Designing a nanobody against an ArsR family regulator

A glutamate on a helix, with a patch of leucines and isoleucines beside it, marked the binding site on this target, an ArsR family transcriptional regulator from unclassified Halobacteriales. All structures and outcomes described here were computed, so they are plausible predictions that no experiment has checked.

The target sequence was: MDVSEIGSALSNDTRLNLITILLEEGPKTGKEAHELFVQRHEERRRQSIHSALETLVDADLLSKSYDTNVGGIVYEVRNPRLLIDLEEMDVELGS

The starting nanobody was: DVQLQASGGGSVQAGGSLRLSCVASQNINNFVLLGWYRQVPGSQRERVALILVGRALYAGSVEGRFTISRDNAKNSIYLQMNNLKPEDSAVYYCRAIGEGDYWGQGTQVTVSS

Predicted complex (target, then binder):
Amino acid sequence: MDVSEIGSALSNDTRLNLITILLEEGPKTGKEAHELFVQRHEERRRQSIHSALETLVDADLLSKSYDTNVGGIVYEVRNPRLLIDLEEMDVELGS
Amino acid sequence: DVQLQASGGGSVQAGGSLRLSCVASQNINNFVLLGWYRQVPGSQRERVALILVGRALYAGSVEGRFTISRDNAKNSIYLQMNNLKPEDSAVYYCRAIGEGDYWGQGTQVTVSS
């Protein structure tokens, strides 16, 4: 796992807001994630949200799978422990 | 089971400040998301401020006025609320998400004009 690649993936507010949505709401399709993002934050094209989700998958922060009950691809936070470990790497700056 | 105790609410005049505190019964490094939400009776809880991976995220309505912070040694998170407006009146809840999803009992903030 390349810490630099993960740090780059998390340096964007859109991607952080998407992770937050998936932590709060559980697994979501790209359409659902887009709808929640627009509802809670600001307008974005669906393709921009899709690209952000795929960037997070490529960085191993999200996983995606086909869900037969939904009939489509769903995204979810792959490993909440990984995000906790990244926060601990940043703790040296807090007080 | 994790307990979160919120405190620091009260009544203030518009323009005033309050600082909310939330103390966790476990090490707050065990949580991936730490944050504050608020609720007015009859409405859904809304996100106010969060800490995720060392970054603070704010609702647009409070950005520039509220600051979230944490103190790992005290297992606490804080919400400094400045320039308070009547629209900020609500019950404020802290939340921690890790292996589980936990909420504090809430603390009332009332801002009079």

Residues are numbered sequentially along each chain, not by an antibody scheme. The target's glutamate, Glu24, met Tyr37 and Arg47 of the nanobody framework, while the binder's CDR1 and CDR2 loops covered the nonpolar patch. Each step mutated the best nanobody so far, called the parent.

The first step put valine in place of Ile51, which had no steady target contact, and proline in place of Val53, which rested against the target's Leu10, Leu83 and Glu87. The variant ranked far lower than the parent. It had no reliable pose, perhaps because proline distorted the CDR2 backbone.

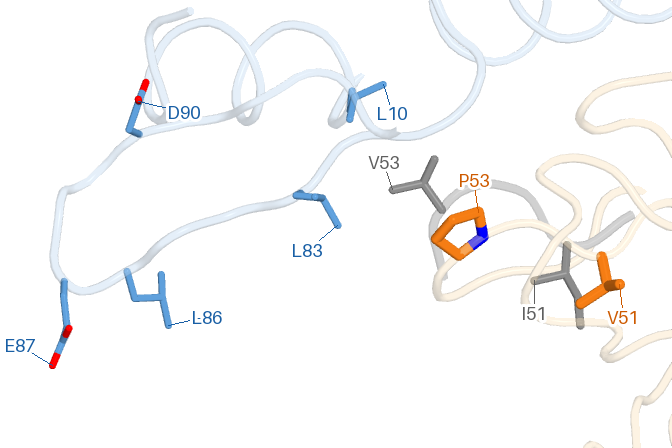
Proline in place of Val53 and valine in place of Ile51, near target Leu10, Leu83 and Glu87, with old side chains gray, new ones orange and target residues blue. Each close-up shows one of several predicted models, with close polar atoms joined by dashes; the text follows the consensus of the predictions, so the two can differ.

Next came proline in place of Leu33, which touched the target's Leu23 from CDR1, and alanine in place of Val53, the partner of target Leu10, Leu83 and Glu87. This pair was expected to reduce affinity greatly. The binder could not be placed with confidence, and both mutations plausibly took away useful nonpolar surface.

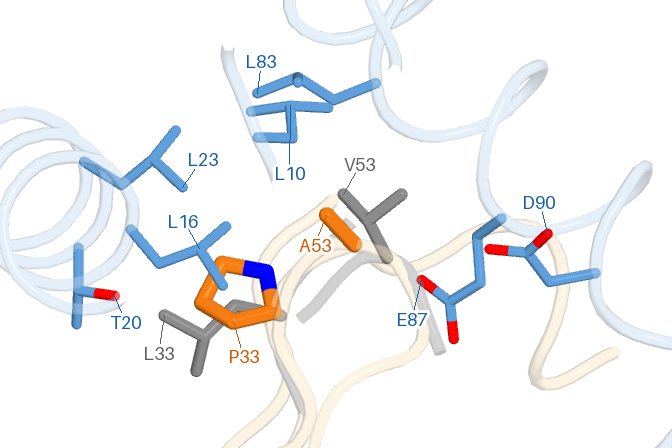
Alanine in place of Val53 and proline in place of Leu33, overlaid on the parent's pose near target Leu10, Leu23 and Leu83.

The third step put valine in place of Leu52, a CDR2 residue lying against the target's Leu16 and Ile19. The design ranked higher and became the parent. Val52 now met the target's Thr20, where the binder's Leu57 also took over from Leu50. The shorter side chain may have let CDR2 settle differently along the helix.

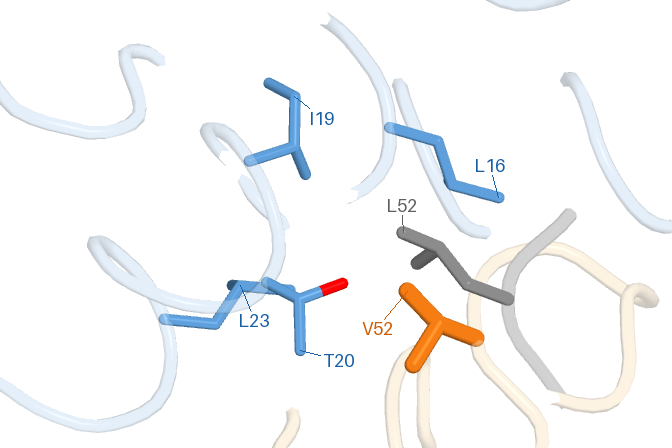
Valine in place of Leu52, beside target Leu16, Ile19, Thr20 and Leu23.

Histidine in place of Leu57, which lay on the target's Leu16 and Thr20, was then paired with valine in place of Ile97, the CDR3 contact with target Leu23. The result ranked far lower. No dependable pose emerged, possibly because one hydrophobic contact became more polar while another shrank.

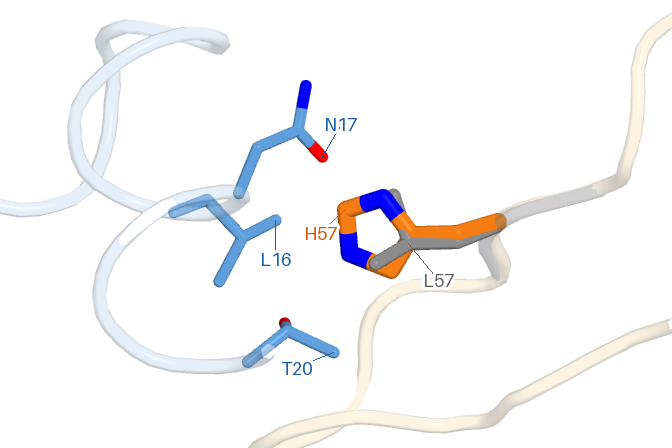
Histidine in place of Leu57, overlaid on the parent's pose near target Leu16, Asn17 and Thr20.

The following step put serine in place of Phe31, which grazed the target's Ile84 and Glu87, and tyrosine in place of Leu50, which grazed its Thr20 and Glu24. A large reduction in affinity was predicted. The binding mode was uncertain, so crowding by the tyrosine ring remained only a guess.

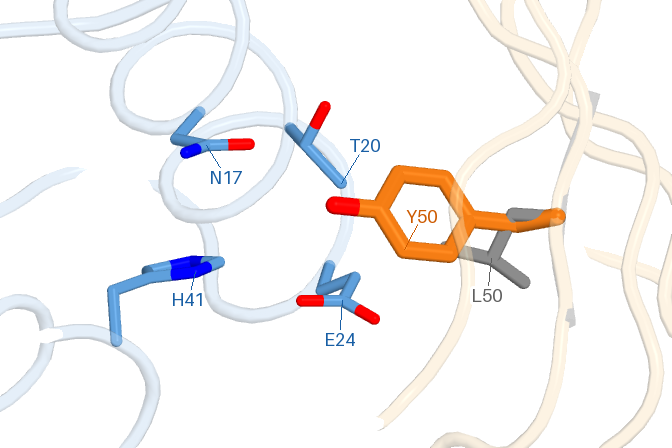
Tyrosine in place of Leu50, overlaid on the parent's pose near target Thr20, Glu24 and His41.

In CDR2, glutamate in place of Ala56, which had no steady partner, came with methionine in place of Leu57, which covered the target's Leu16 and Thr20. Together they were expected to enhance affinity, and both joined Val52 in the parent. Glu56 made no steady contact, and Met57 only brushed the target's Leu16, Asn17 and Thr20. These contacts did not explain the gain or show which mutation produced it.

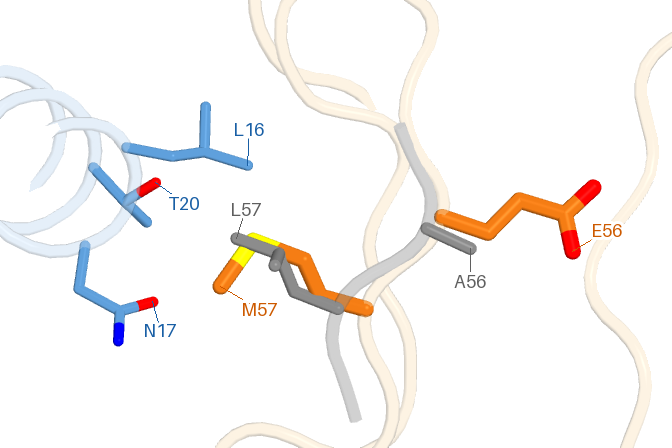
Methionine in place of Leu57 and glutamate in place of Ala56, with target Leu16, Asn17 and Thr20.

Then came methionine in place of Phe31 and tyrosine in place of Glu99, whose old side chains lightly touched the target's Ile84 and Pro80, respectively. This variant ranked far below the new parent. Met31 skimmed the target's Glu87, and Tyr99 its Asn79 and Arg81. Losing a negative charge near that arginine may have contributed.

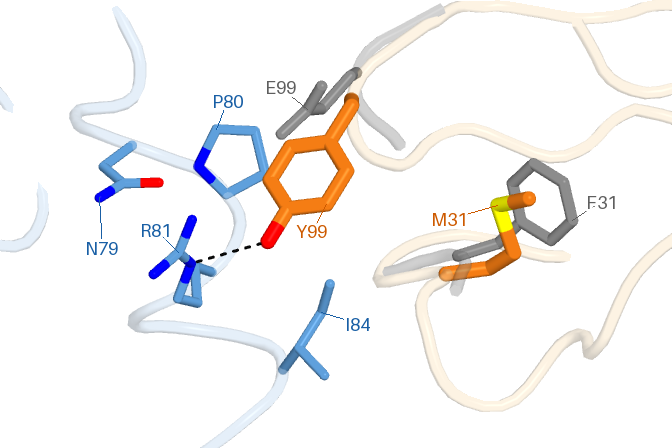
Tyrosine in place of Glu99 and methionine in place of Phe31, near target Asn79, Pro80, Arg81 and Ile84.

Another step combined tyrosine in place of Phe31, at the edge of target Ile84, with lysine in place of Arg55. That arginine had begun with a salt bridge to the target's Asp13, but in this parent it simply lay on target Leu16. The design ranked lower. Both new residues kept their predecessors' contacts, and the binder's Val32 gained packing against target Pro80 and Ile84. However, the target's Glu87 lost its hydrogen bond to the binder's Gly54 backbone and its salt bridge to framework Arg70, which probably outweighed the added packing.

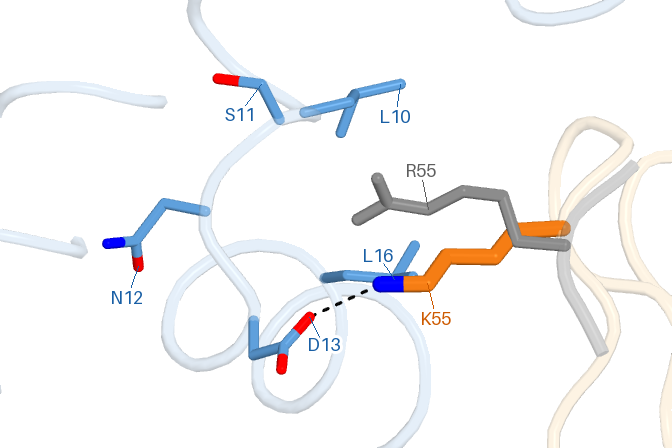
Lysine in place of Arg55, near target Leu10, Asp13 and Leu16.

Valine in place of Gly54, the backbone partner of target Glu87, was tried with serine in place of Arg95, which reached from CDR3 to hydrogen-bond with the backbone of target Glu24. Affinity was expected to fall sharply. The model found no convincing arrangement, perhaps because two polar anchors were disturbed at once.

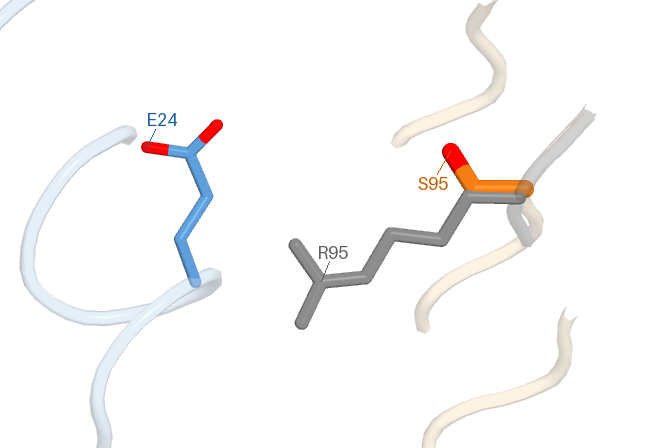
Serine in place of Arg95, overlaid on the parent's pose beside target Glu24.

The next mutations were valine in place of Leu50, loosely touching the target's Thr20 and Glu24, and aspartate in place of Arg55, lying on its Leu16. They ranked far lower, with no trustworthy pose. Aspartate lacks arginine's long aliphatic stem and might also have been repelled by the target's Asp13.

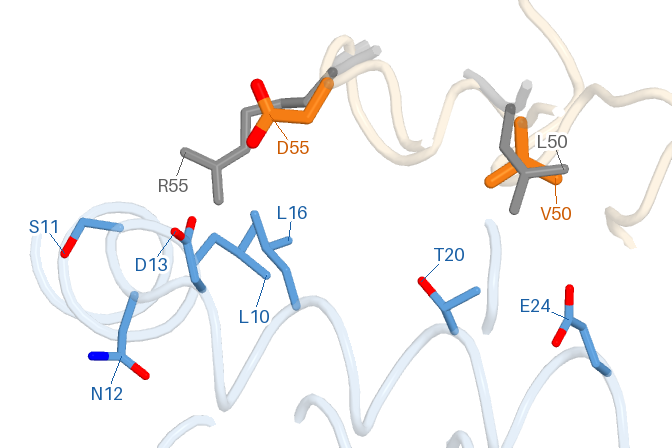
Aspartate in place of Arg55 and valine in place of Leu50, near target Asp13, Leu16, Thr20 and Glu24.

The same contacts were involved when glutamine was put in place of Leu50 and serine in place of Arg55. Again the design ranked far lower and could not be placed reliably. Neither new residue was charged, so lost nonpolar surface offered an explanation common to both steps.

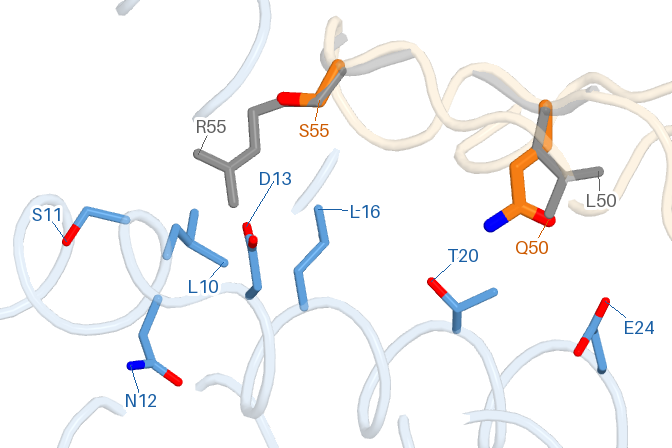
Serine in place of Arg55 and glutamine in place of Leu50, overlaid on the parent's pose near target Asp13, Leu16, Thr20 and Glu24.

Threonine in place of Asn30, which brushed the target's Arg81 and Ile84, accompanied tyrosine in place of Glu99, which brushed its Pro80. The pair was expected to reduce affinity. Thr30 kept a light touch on Ile84, and Tyr99 leaned on Arg81, but that packing may not have made up for the missing negative charge.

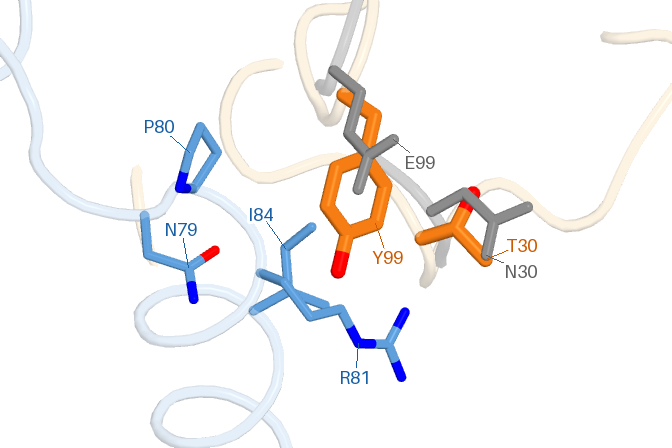
Tyrosine in place of Glu99 and threonine in place of Asn30, near target Pro80, Arg81 and Ile84.

A single mutation followed, asparagine in place of Gly54, whose backbone bonded to the target's Glu87. It ranked lower. Asn54 merely grazed Glu87, which also lost its salt bridge to the binder's Arg70. New packing of binder Val52 on target Leu16 and binder Glu99 on target Arg81 apparently did not compensate.

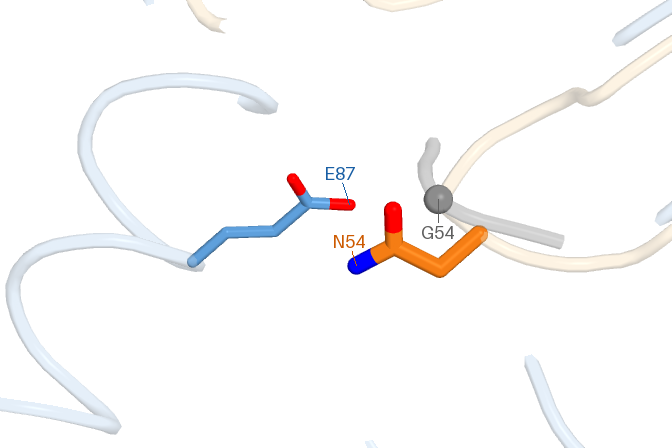
Asparagine in place of Gly54, beside target Glu87.

Valine in place of Arg55, on the target's Leu16, was then combined with leucine in place of Glu99, at the fringe of its Pro80. The prediction was for reduced affinity. Val55 still covered Leu16, while Leu99 had no steady partner. With that packing preserved, the loss of either charge was a possible cause.

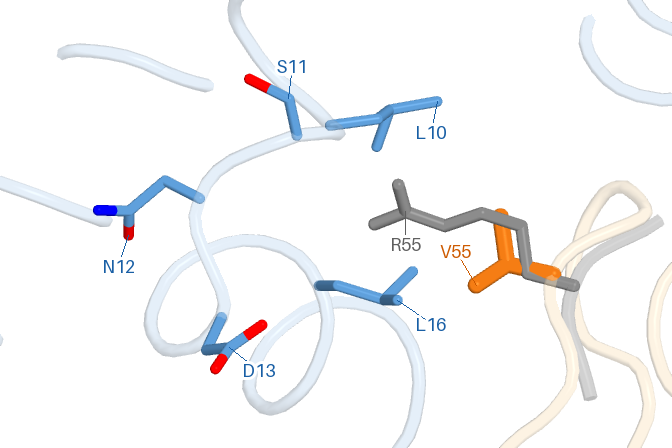
Valine in place of Arg55, near target Leu10, Asp13 and Leu16.

A further step put histidine in place of Asn29, which skimmed the target's Ile84, and asparagine in place of Arg55, the contact with its Leu16. This design ranked far lower, and its pose was unresolved. Like aspartate and serine, asparagine may have been too short and polar to cover the leucine.

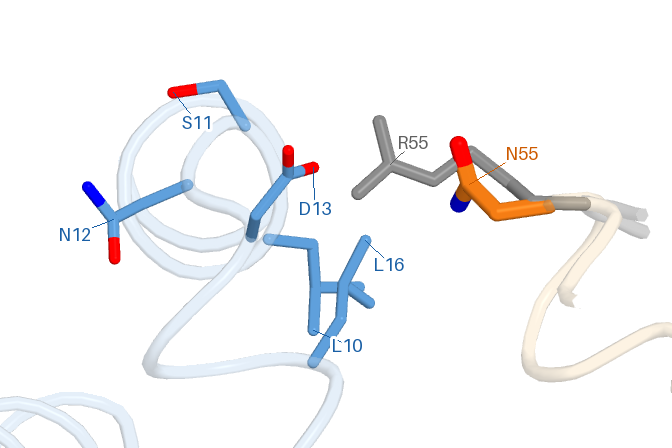
Asparagine in place of Arg55, near target Leu10, Asp13 and Leu16.

Lysine in place of Gly54, the backbone contact with target Glu87, was tested alone. It ranked below the parent. Yet Lys54 kept the hydrogen bond and added packing against the target's Glu87 and Val91, so the contacts did not explain the result. Glycine may have allowed a loop shape that residues with side chains adopt less easily.

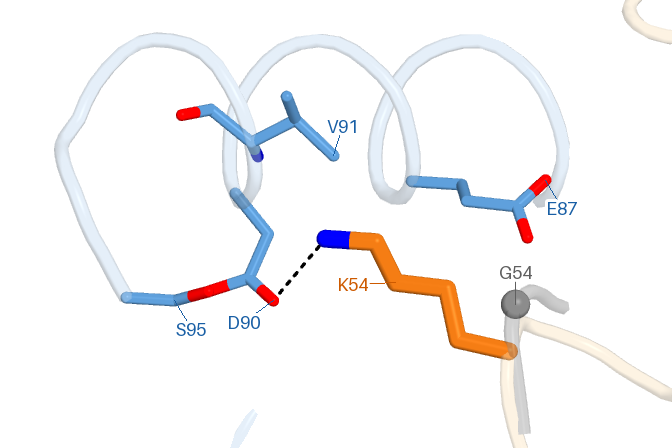
Lysine in place of Gly54, near target Glu87, Asp90 and Val91.

Tyrosine was also put in place of Arg95, which bonded to the backbone of the target's Glu24. This mutation alone was expected to reduce affinity greatly. No credible pose remained, suggesting that a rigid ring could not reproduce arginine's reach and hydrogen bonding.

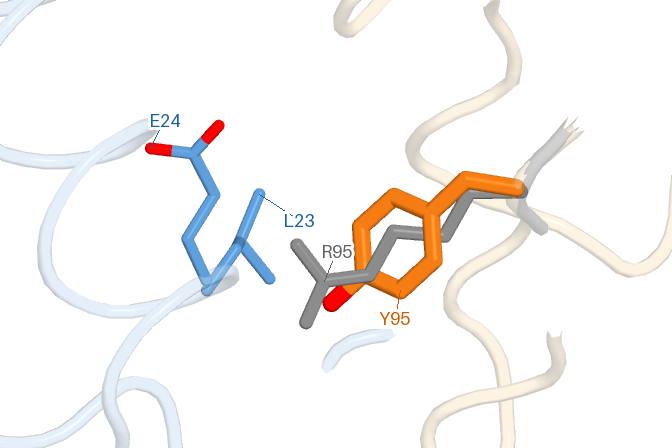
Tyrosine in place of Arg95, overlaid on the parent's pose near target Leu23 and Glu24.

The best design overall carried valine in place of Leu52, glutamate in place of Ala56 and methionine in place of Leu57, all in CDR2. It ranked far higher than the starting nanobody, and its interface was predicted with moderate confidence.

Its sequence was: DVQLQASGGGSVQAGGSLRLSCVASQNINNFVLLGWYRQVPGSQRERVALIVVGREMYAGSVEGRFTISRDNAKNSIYLQMNNLKPEDSAVYYCRAIGEGDYWGQGTQVTVSS

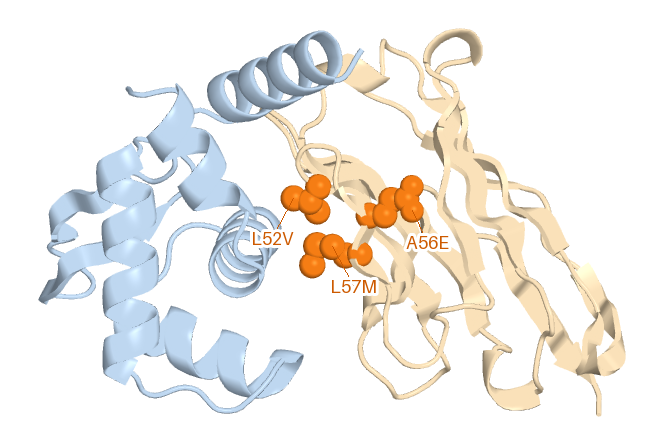
The whole final complex, with the target pale blue, the binder pale orange and the side chains that differ from the start as orange spheres.

Taken together, the predictions favored a binder that held both of the site's glutamates and covered the nonpolar surface between them. The target's Glu24 took a hydrogen bond from Tyr37, a salt bridge from Arg47 and a bond to its backbone from Arg95. Its Glu87 paired with Arg70 and the backbone of Gly54. The binder's aliphatic Val32, Leu33, Val53 and Ile97 between them covered target Leu23 and Leu83, while Arg55 lay on target Leu16. Valine was preferred to leucine at binder position 52, and Glu56 and Met57 were favored as a pair.

The clearest changes to avoid, each shown by single mutations, were replacing Gly54 and putting tyrosine in place of Arg95. Paired mutations argued, less directly, against proline at binder positions 33 and 53, short polar residues at 55, and replacing Phe31, Leu50 or Glu99. Extra packing did not by itself earn a higher rank, especially when the bonds to the target's Glu87 were lost.